Antibody Fv variants against a helix-turn-helix transcriptional regulator

The starting design was an antibody Fv modelled against a helix-turn-helix transcriptional regulator from Bacillota, possibly a single domain of it. All structures and binding effects described here, however plausible, were computed and not measured.

Target sequence: MSNLVRETRISKGITQTKLAEMANISRPYLSDIEKGDSNPSAQIAISIARSLDTTVENIFLSDLSYMNNKKKEASK

Starting design: VH: QVQLQESGGGLVQPRGSLKLSCAASGFTFNSPWTNWVRQAPGKGLEWVARIFSKNLGYATYYADSVRDRFTISRDDSQSMLYLQMNNLKTEDTGIYYCVRSKPNKGMYYWGQGTTLTVSS VL: DIQLTQSPSSLAVSAGEKVTMNCKSSQNLDEDDDDDNDLAWYRQKPGQSPKLLIYWASKRASGVPDRFTGSGSGTDFTLTISSVQAEDLAVYYCKQGLLLFTFGGGTKLEIK

Structure prediction before any mutation:
């Protein structure tokens, strides 16, 4: 499943090592999440989102929000 | 499947204006980083502008060479990316590519390009 | 801003030869012990738009032949073509996208 963890982290100038520390997960596990190779549990997703000062919706549900917004805006 | 198609290029006089468009089709994912990249005749690639997705606040960034003259925008309901270009200069001549990211994969999709010629 | 310097600017080789081209970054593209370099290589054949060959410094994009190999980390990156073919006539660009999109000046590969 795709997510915006890497894009958000880079935009905020936070290193992968520092985000892993802030979210209390290993750096290799964070790397897998950023590549979309692992889906974190809800608890870890919330921890990452808080560490990035954003919401789970913004970074883990972005594709669903994008598609729903396209449908709403297209139905006129 | 995924396709990007630029349009709106043409011949414009110096100090003129032109708006480029890029239509996206086949995308089922958010493109967090969307860009315009240009290539002057016989030259290399030059990044022009970036706009982030809604999830990242639609933040915009511009190369120094185009700052205050160009405006990037996007319309997600129509799957469009735009570049409004004002006060055009001959050095703006080139092929303009629409470039959209794929989340998590380090991959970017490129359009076929549209040509802008700025000449008296 | 990060600058990418490519070398050589051009070269000509015979089909079947091994080619190595380089991309040097003005700043370290590794963050701490982060091994996820956002360094990519693109091939632009005459009259075509750029096509992705390598991403994350060393991963081949789908459909890219095994003769293309990316390597390197930090500030020094390399694209190697193990046995050049006539269809490899192109300009090759490195690109990084950590914070801003930056391209190298390109390496033009000609086939004798």

Numbering runs sequentially along each chain. Binder residues are marked VH or VL, and unmarked residues belong to the target.

VH covered the target's first helix and the loop before it, with VH P32 against L4 and E7, VH W33 against E7 and I10, and VH F52 against S11. In CDR-H3, VH N104 hydrogen-bonded to N3 and the backbone of E34. From the acidic CDR-L1, VL D36 hydrogen-bonded to Q16 and S31. Each variant was compared with the parent sequence, meaning the best design up to that point.

The first variant was VH N30G with VL D38L. VH N30 had rested on Y66 and made a backbone hydrogen bond to D63, while VL D38 only grazed R6. It scored below the parent sequence. No reliable pose emerged, so the cause remained unclear.

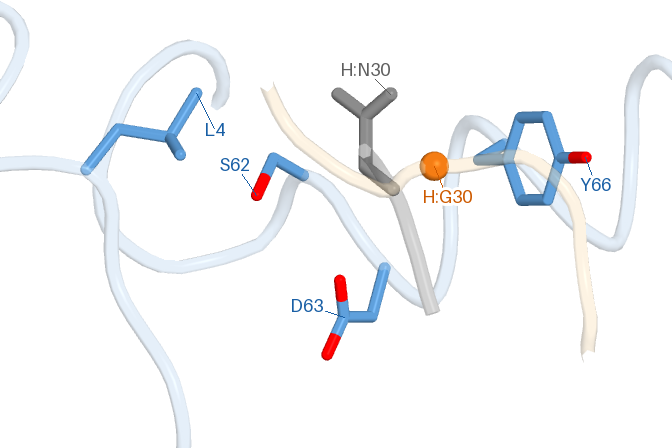
VH N30G laid onto the earlier pose near L4, D63 and Y66, with the old side chain gray, the new one orange and target residues blue. In every panel, a dashed line is a polar contact in that particular model; some don't hold up in repeat predictions, and the text doesn't count them.

VH N55I came with VL D35S. In CDR-H2, VH N55 had touched L4 and hydrogen-bonded to the backbone of N58; VL D35 brushed R27. The pair came out ahead in the prediction and became the parent sequence. VH I55 lay against N58, VL S35 skimmed R6, and VL D33 gained hydrogen bonds to T15 and T17, although VH N104 lost some contact with S2 and N3. The branched side chain may have fitted better, or removing a charge may have helped the acidic loop settle.

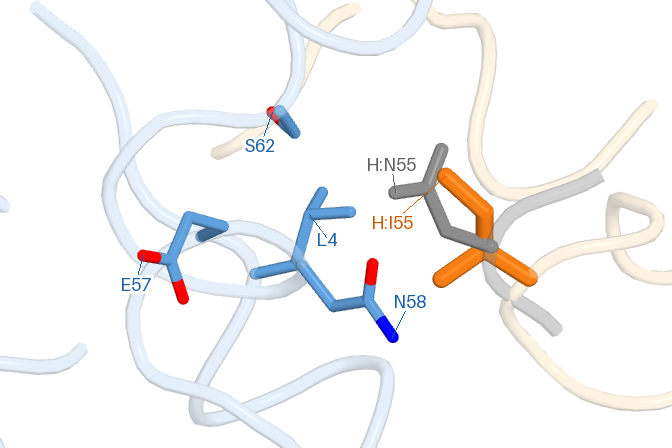
VH N55I beside L4, E57 and N58.

Next were VH W33L and VL L98V. The tryptophan lay against E7, and the CDR-L3 leucine had no lasting contact. This variant scored above the parent sequence, and both changes were kept. VH L33 still touched E7, VL V98 reached E7 and I10, and VL D34 gained contact with I10. Smaller nonpolar side chains perhaps let the first helix sit closer.

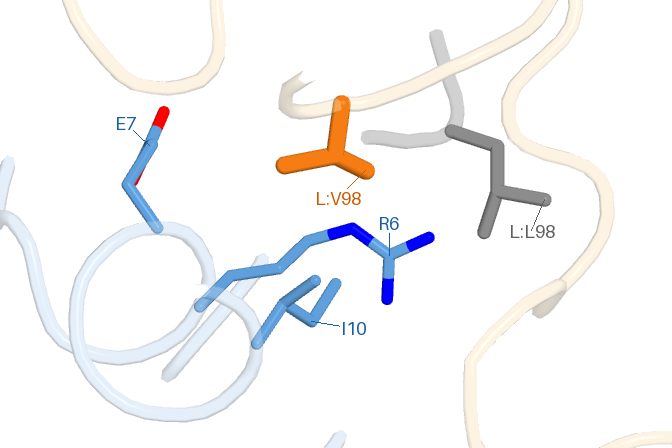
VL L98V near R6, E7 and I10, with the old binder laid onto the new pose.

VL D34I/D36I replaced two aspartates. VL D34 had formed a salt bridge with R9 and a backbone hydrogen bond to R6; VL D36 bonded to Q16 and S31 and paired with K35. The variant fell far behind in the prediction. The pose moved, leaving VL I34 barely in reach of R6 and VL I36 resting on Q16 and S31. Isoleucine side chains offer neither charge nor hydrogen bonds, which probably mattered on so polar a surface.

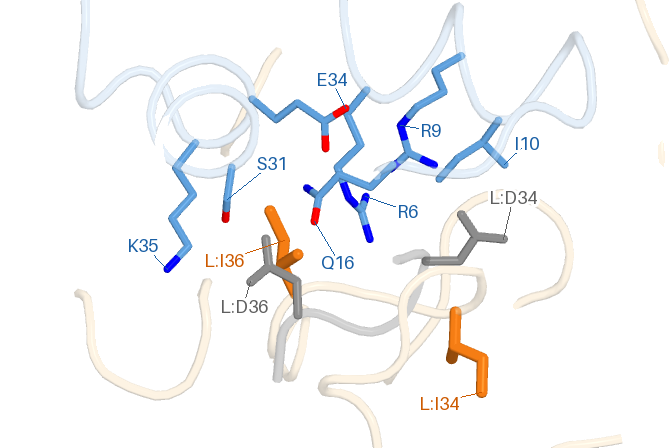
VL D34I/D36I with R6, R9, Q16, S31 and K35.

In VL D33F/L99N, the original aspartate had hydrogen-bonded to T15 and T17, and the leucine had covered I10 and S11. The result scored below the parent sequence. Neither replacement kept a steady contact, and VL D34 lost its hold on R6, R9 and I10. A new salt bridge from VL D30 to R27 apparently did not compensate.

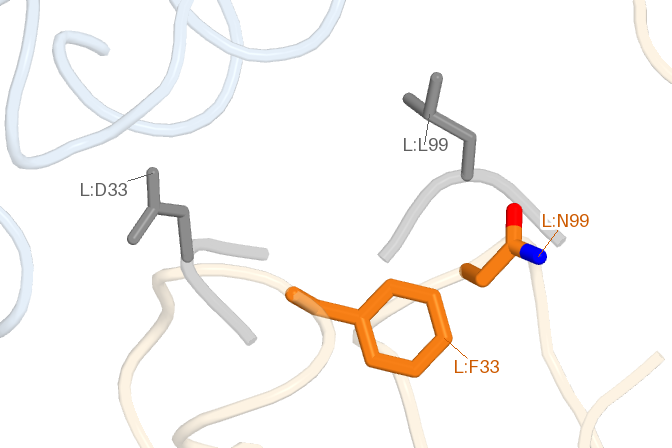
VL D33F/L99N, with the old binder laid onto the new pose and no target residue close enough to draw.

VH I55T/P103G changed the isoleucine on N58 and the CDR-H3 proline on L4. It scored far below the parent sequence. VH T55 still met N58, but VH G103 only brushed S2 and D63. Losing the proline ring plausibly cost both nonpolar contact and loop rigidity, though the threonine may have contributed.

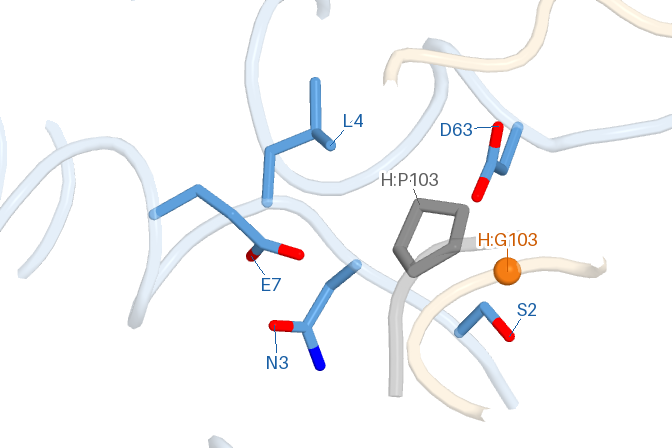
VH P103G near S2, L4 and D63.

VH L56S/S101D altered a leucine that touched T8 and a serine with no stable target contact. The prediction put it ahead, making it the new parent sequence. VH S56 hydrogen-bonded to S11, and VH N104 regained its side-chain bond to N3. A small hydroxyl group seemed to suit this polar spot on the helix. VH D101 made no steady contact, so any contribution from it was probably indirect.

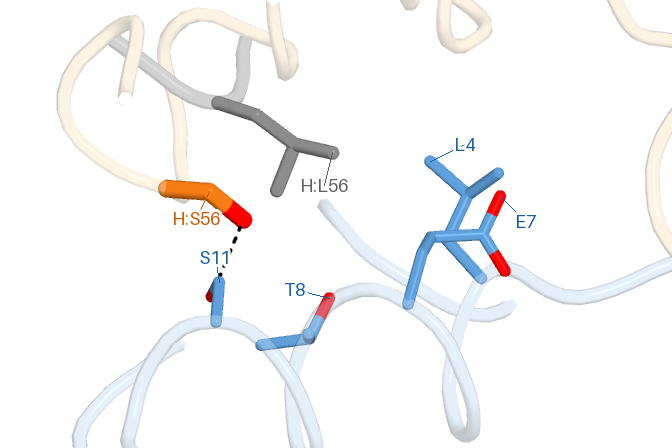
VH L56S beside E7, T8 and S11.

VH F27W was paired with VL S35Q. The phenylalanine had no regular target contact, and the serine barely reached R6. The variant scored about level with the parent sequence, which was retained. VH W27 also stayed clear of the target, and VL Q35 bonded to R6 through its backbone, a contact that needs no particular side chain.

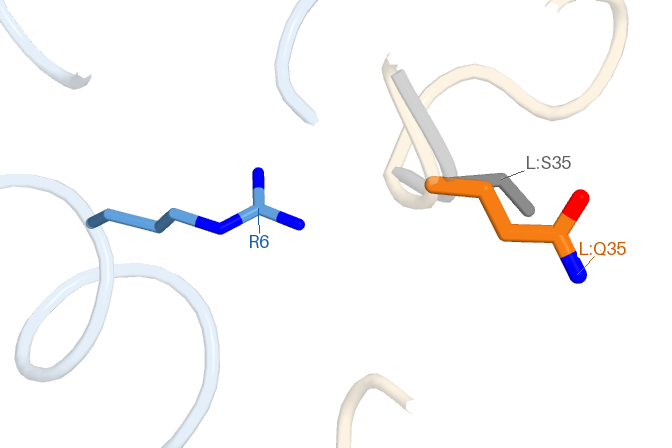
VL S35Q next to R6.

VH I55V with VL D36E shortened the side chain on N58 and lengthened the one engaging Q16, S31 and K35. This pair came out far behind in the prediction. VH V55 touched T8 and N58, while VL E36 kept the hydrogen bonds but paired with R27 instead of K35. The exact reach of the acid may have mattered, but the contacts did not explain so large a drop.

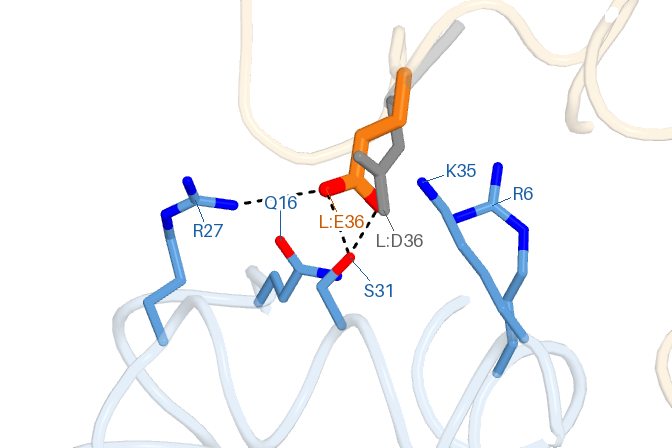
VL D36E among Q16, R27, S31 and K35.

VH P103N/N104H changed the tip of CDR-H3. The proline had nestled against S2, L4 and L61, and the asparagine had bonded to N3 and the backbone of E34 while touching S2, K35 and G36. The variant scored well below the parent sequence. In a shifted pose, VH N103 bonded to S2 and VH H104 merely leaned on K35. The original tip probably held the target's N-terminus and the region around K35 in register.

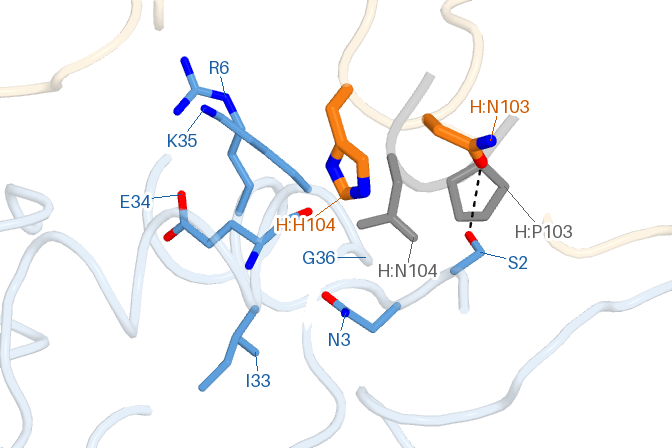
VH P103N/N104H near S2, N3, E34 and K35.

VH I55S/N104G cut back the isoleucine on N58 and the asparagine linking N3 and E34. It too landed far behind in the prediction. The pose changed, VH S55 hardly touched the target, and VH G104 made only a backbone bond to E7. VL D36 also lost its bond to Q16, suggesting that the disturbance spread across the interface.

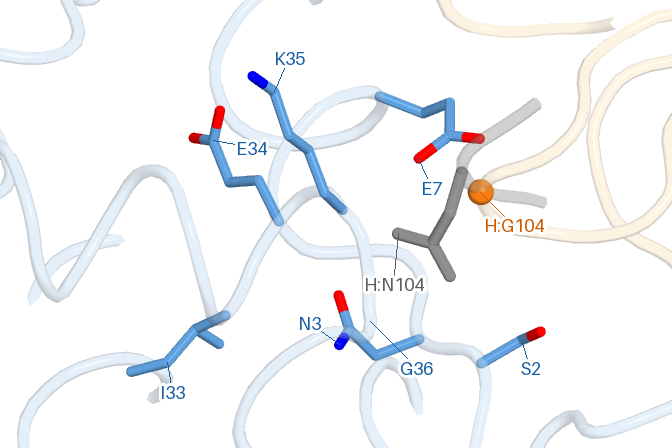
VH N104G with N3, E7, E34 and K35.

VH N104G was then combined with VL D33F, exchanging the residue bonded to N3 and E34 and the one bonded to Q16 and T17. The combination scored far below the parent sequence. The glycine just grazed E34 and K35, and the phenylalanine just grazed Q16. The loss of hydrogen bonds at both sites was the likely cause.

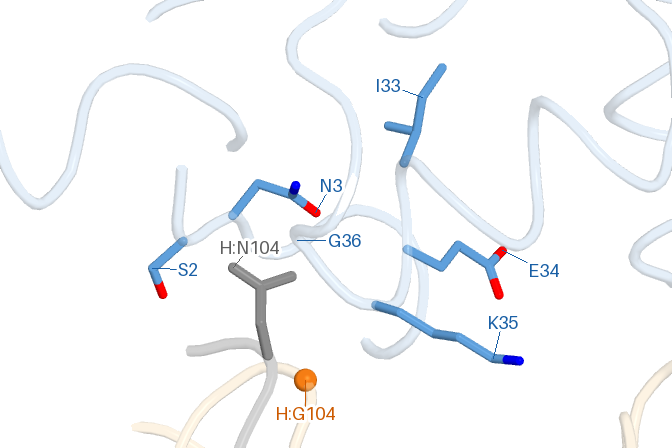
VH N104G near N3, E34, K35 and G36.

VH F52A came with VL V98L. The phenylalanine had covered E7 and S11, and the valine touched I10. The prediction showed essentially no change, and the parent sequence stayed. VH A52 barely met E7, whereas VL L98 lay against R6 and E7. Either the aromatic ring was dispensable or the new VL contacts offset its loss.

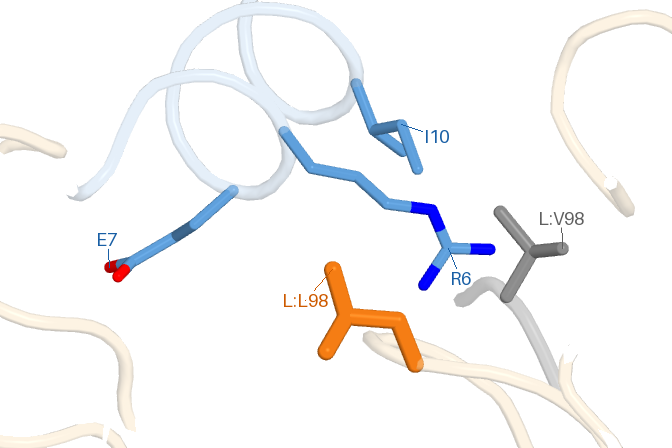
VL V98L beside R6, E7 and I10.

VH L33F with VL D36Y placed aromatic rings where leucine had met E7 and aspartate had met Q16, S31 and K35. It finished far behind in the prediction and gave no dependable pose. Crowding or the lost salt bridge could have been responsible, but there were no contacts to judge by.

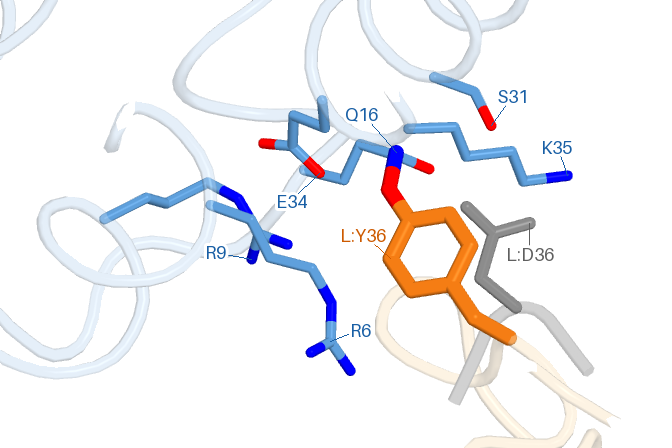
VL D36Y near Q16, S31, E34 and K35.

VH N104D with VL D33S changed the amide bonded to N3 and E34 and the acid bonded to Q16 and T17. This variant scored far below the parent sequence, again without a trustworthy pose. Aspartate has asparagine's shape, but its side chain cannot donate a hydrogen bond and may have been repelled by E34.

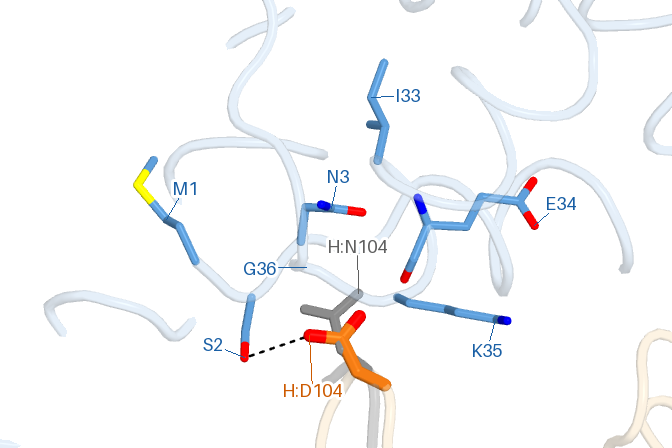
VH N104D with N3, E34 and K35.

VH I55S/S56A altered the CDR-H2 contact with N58 and the hydrogen bond to S11. The pair came out behind in the prediction. VH S55 only skimmed N58 and nearby residues, and VH A56 scarcely reached S11. Less bulk at one position and no hydroxyl at the other probably loosened the loop's hold.

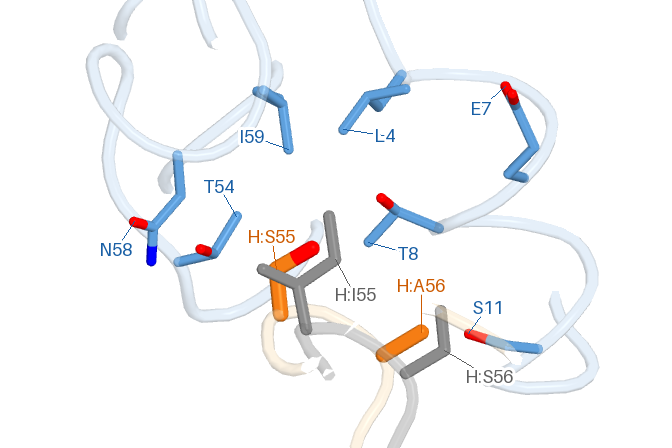
VH I55S/S56A near T8, S11 and N58.

VL D36Q/K59Y neutralized the residues forming salt bridges with K35 and D37, respectively. It scored below the parent sequence. VL Q36 still bonded to Q16 and S31, and VL Y59 bonded to D37 and rested against it. Neutral hydrogen bonds seemed an incomplete substitute for the charge pairs.

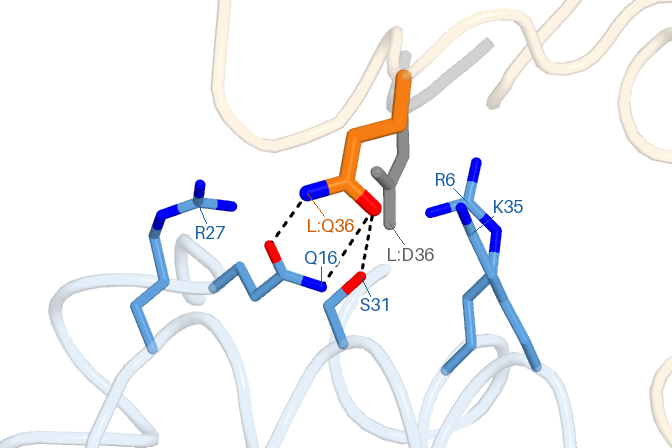
VL D36Q among Q16, S31 and K35.

VH F52Y with VL D36T added a hydroxyl to the ring on E7 and S11 and replaced the acid facing Q16, S31 and K35. The prediction placed it far behind. VH Y52 kept the same partners, but VL T36 lost its own and only brushed R6, making it the likelier cause.

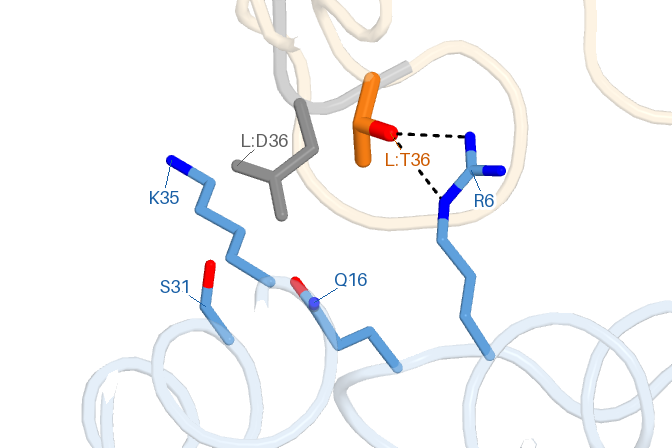
VL D36T with R6, Q16, S31 and K35.

The best design was the seventh variant, carrying VH W33L/N55I/L56S/S101D and VL D35S/L98V. It scored far above the starting design, with moderate confidence in its predicted interface.

Final design: VH: QVQLQESGGGLVQPRGSLKLSCAASGFTFNSPLTNWVRQAPGKGLEWVARIFSKISGYATYYADSVRDRFTISRDDSQSMLYLQMNNLKTEDTGIYYCVRDKPNKGMYYWGQGTTLTVSS VL: DIQLTQSPSSLAVSAGEKVTMNCKSSQNLDEDDDSDNDLAWYRQKPGQSPKLLIYWASKRASGVPDRFTGSGSGTDFTLTISSVQAEDLAVYYCKQGVLLFTFGGGTKLEIK

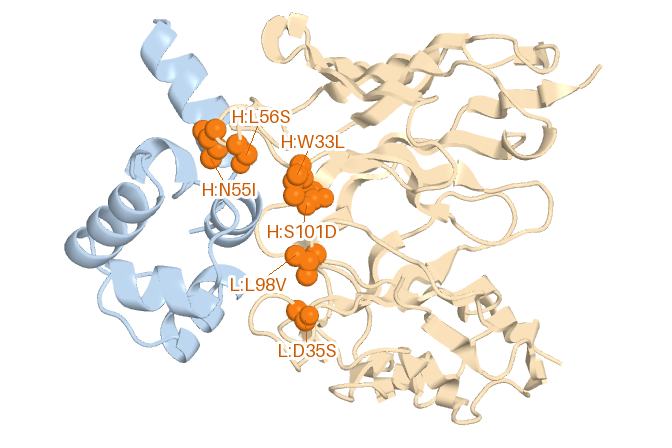
The final complex, with the target pale blue, the binder pale orange and side chains that differ from the start as orange spheres.

Overall, the predictions favored precise polar contacts alongside modest nonpolar packing, although changes always came in pairs and no single one was isolated. The main polar anchors appeared to be asparagine at VH 104, bridging N3 and E34, and aspartate at VL 36, meeting Q16, S31 and K35. Every variant replacing either fell behind, even with similar side chains. The predictions also favored keeping VL D33 at T15 to T17, VL D34 at R9 and VL K59 at D37.

Elsewhere, the preferred set was proline at VH 103 against L4, isoleucine at VH 55 against N58, a small hydroxyl at VH 56 for S11, and aliphatic residues at VH 33 and VL 99 over E7 and I10. VH 27, VH 52, VL 35 and VL 98 looked more tolerant. The predictions argued against glycine at the tip of CDR-H3 and against hydrophobic or aromatic replacements for the CDR-L1 aspartates that engage the target.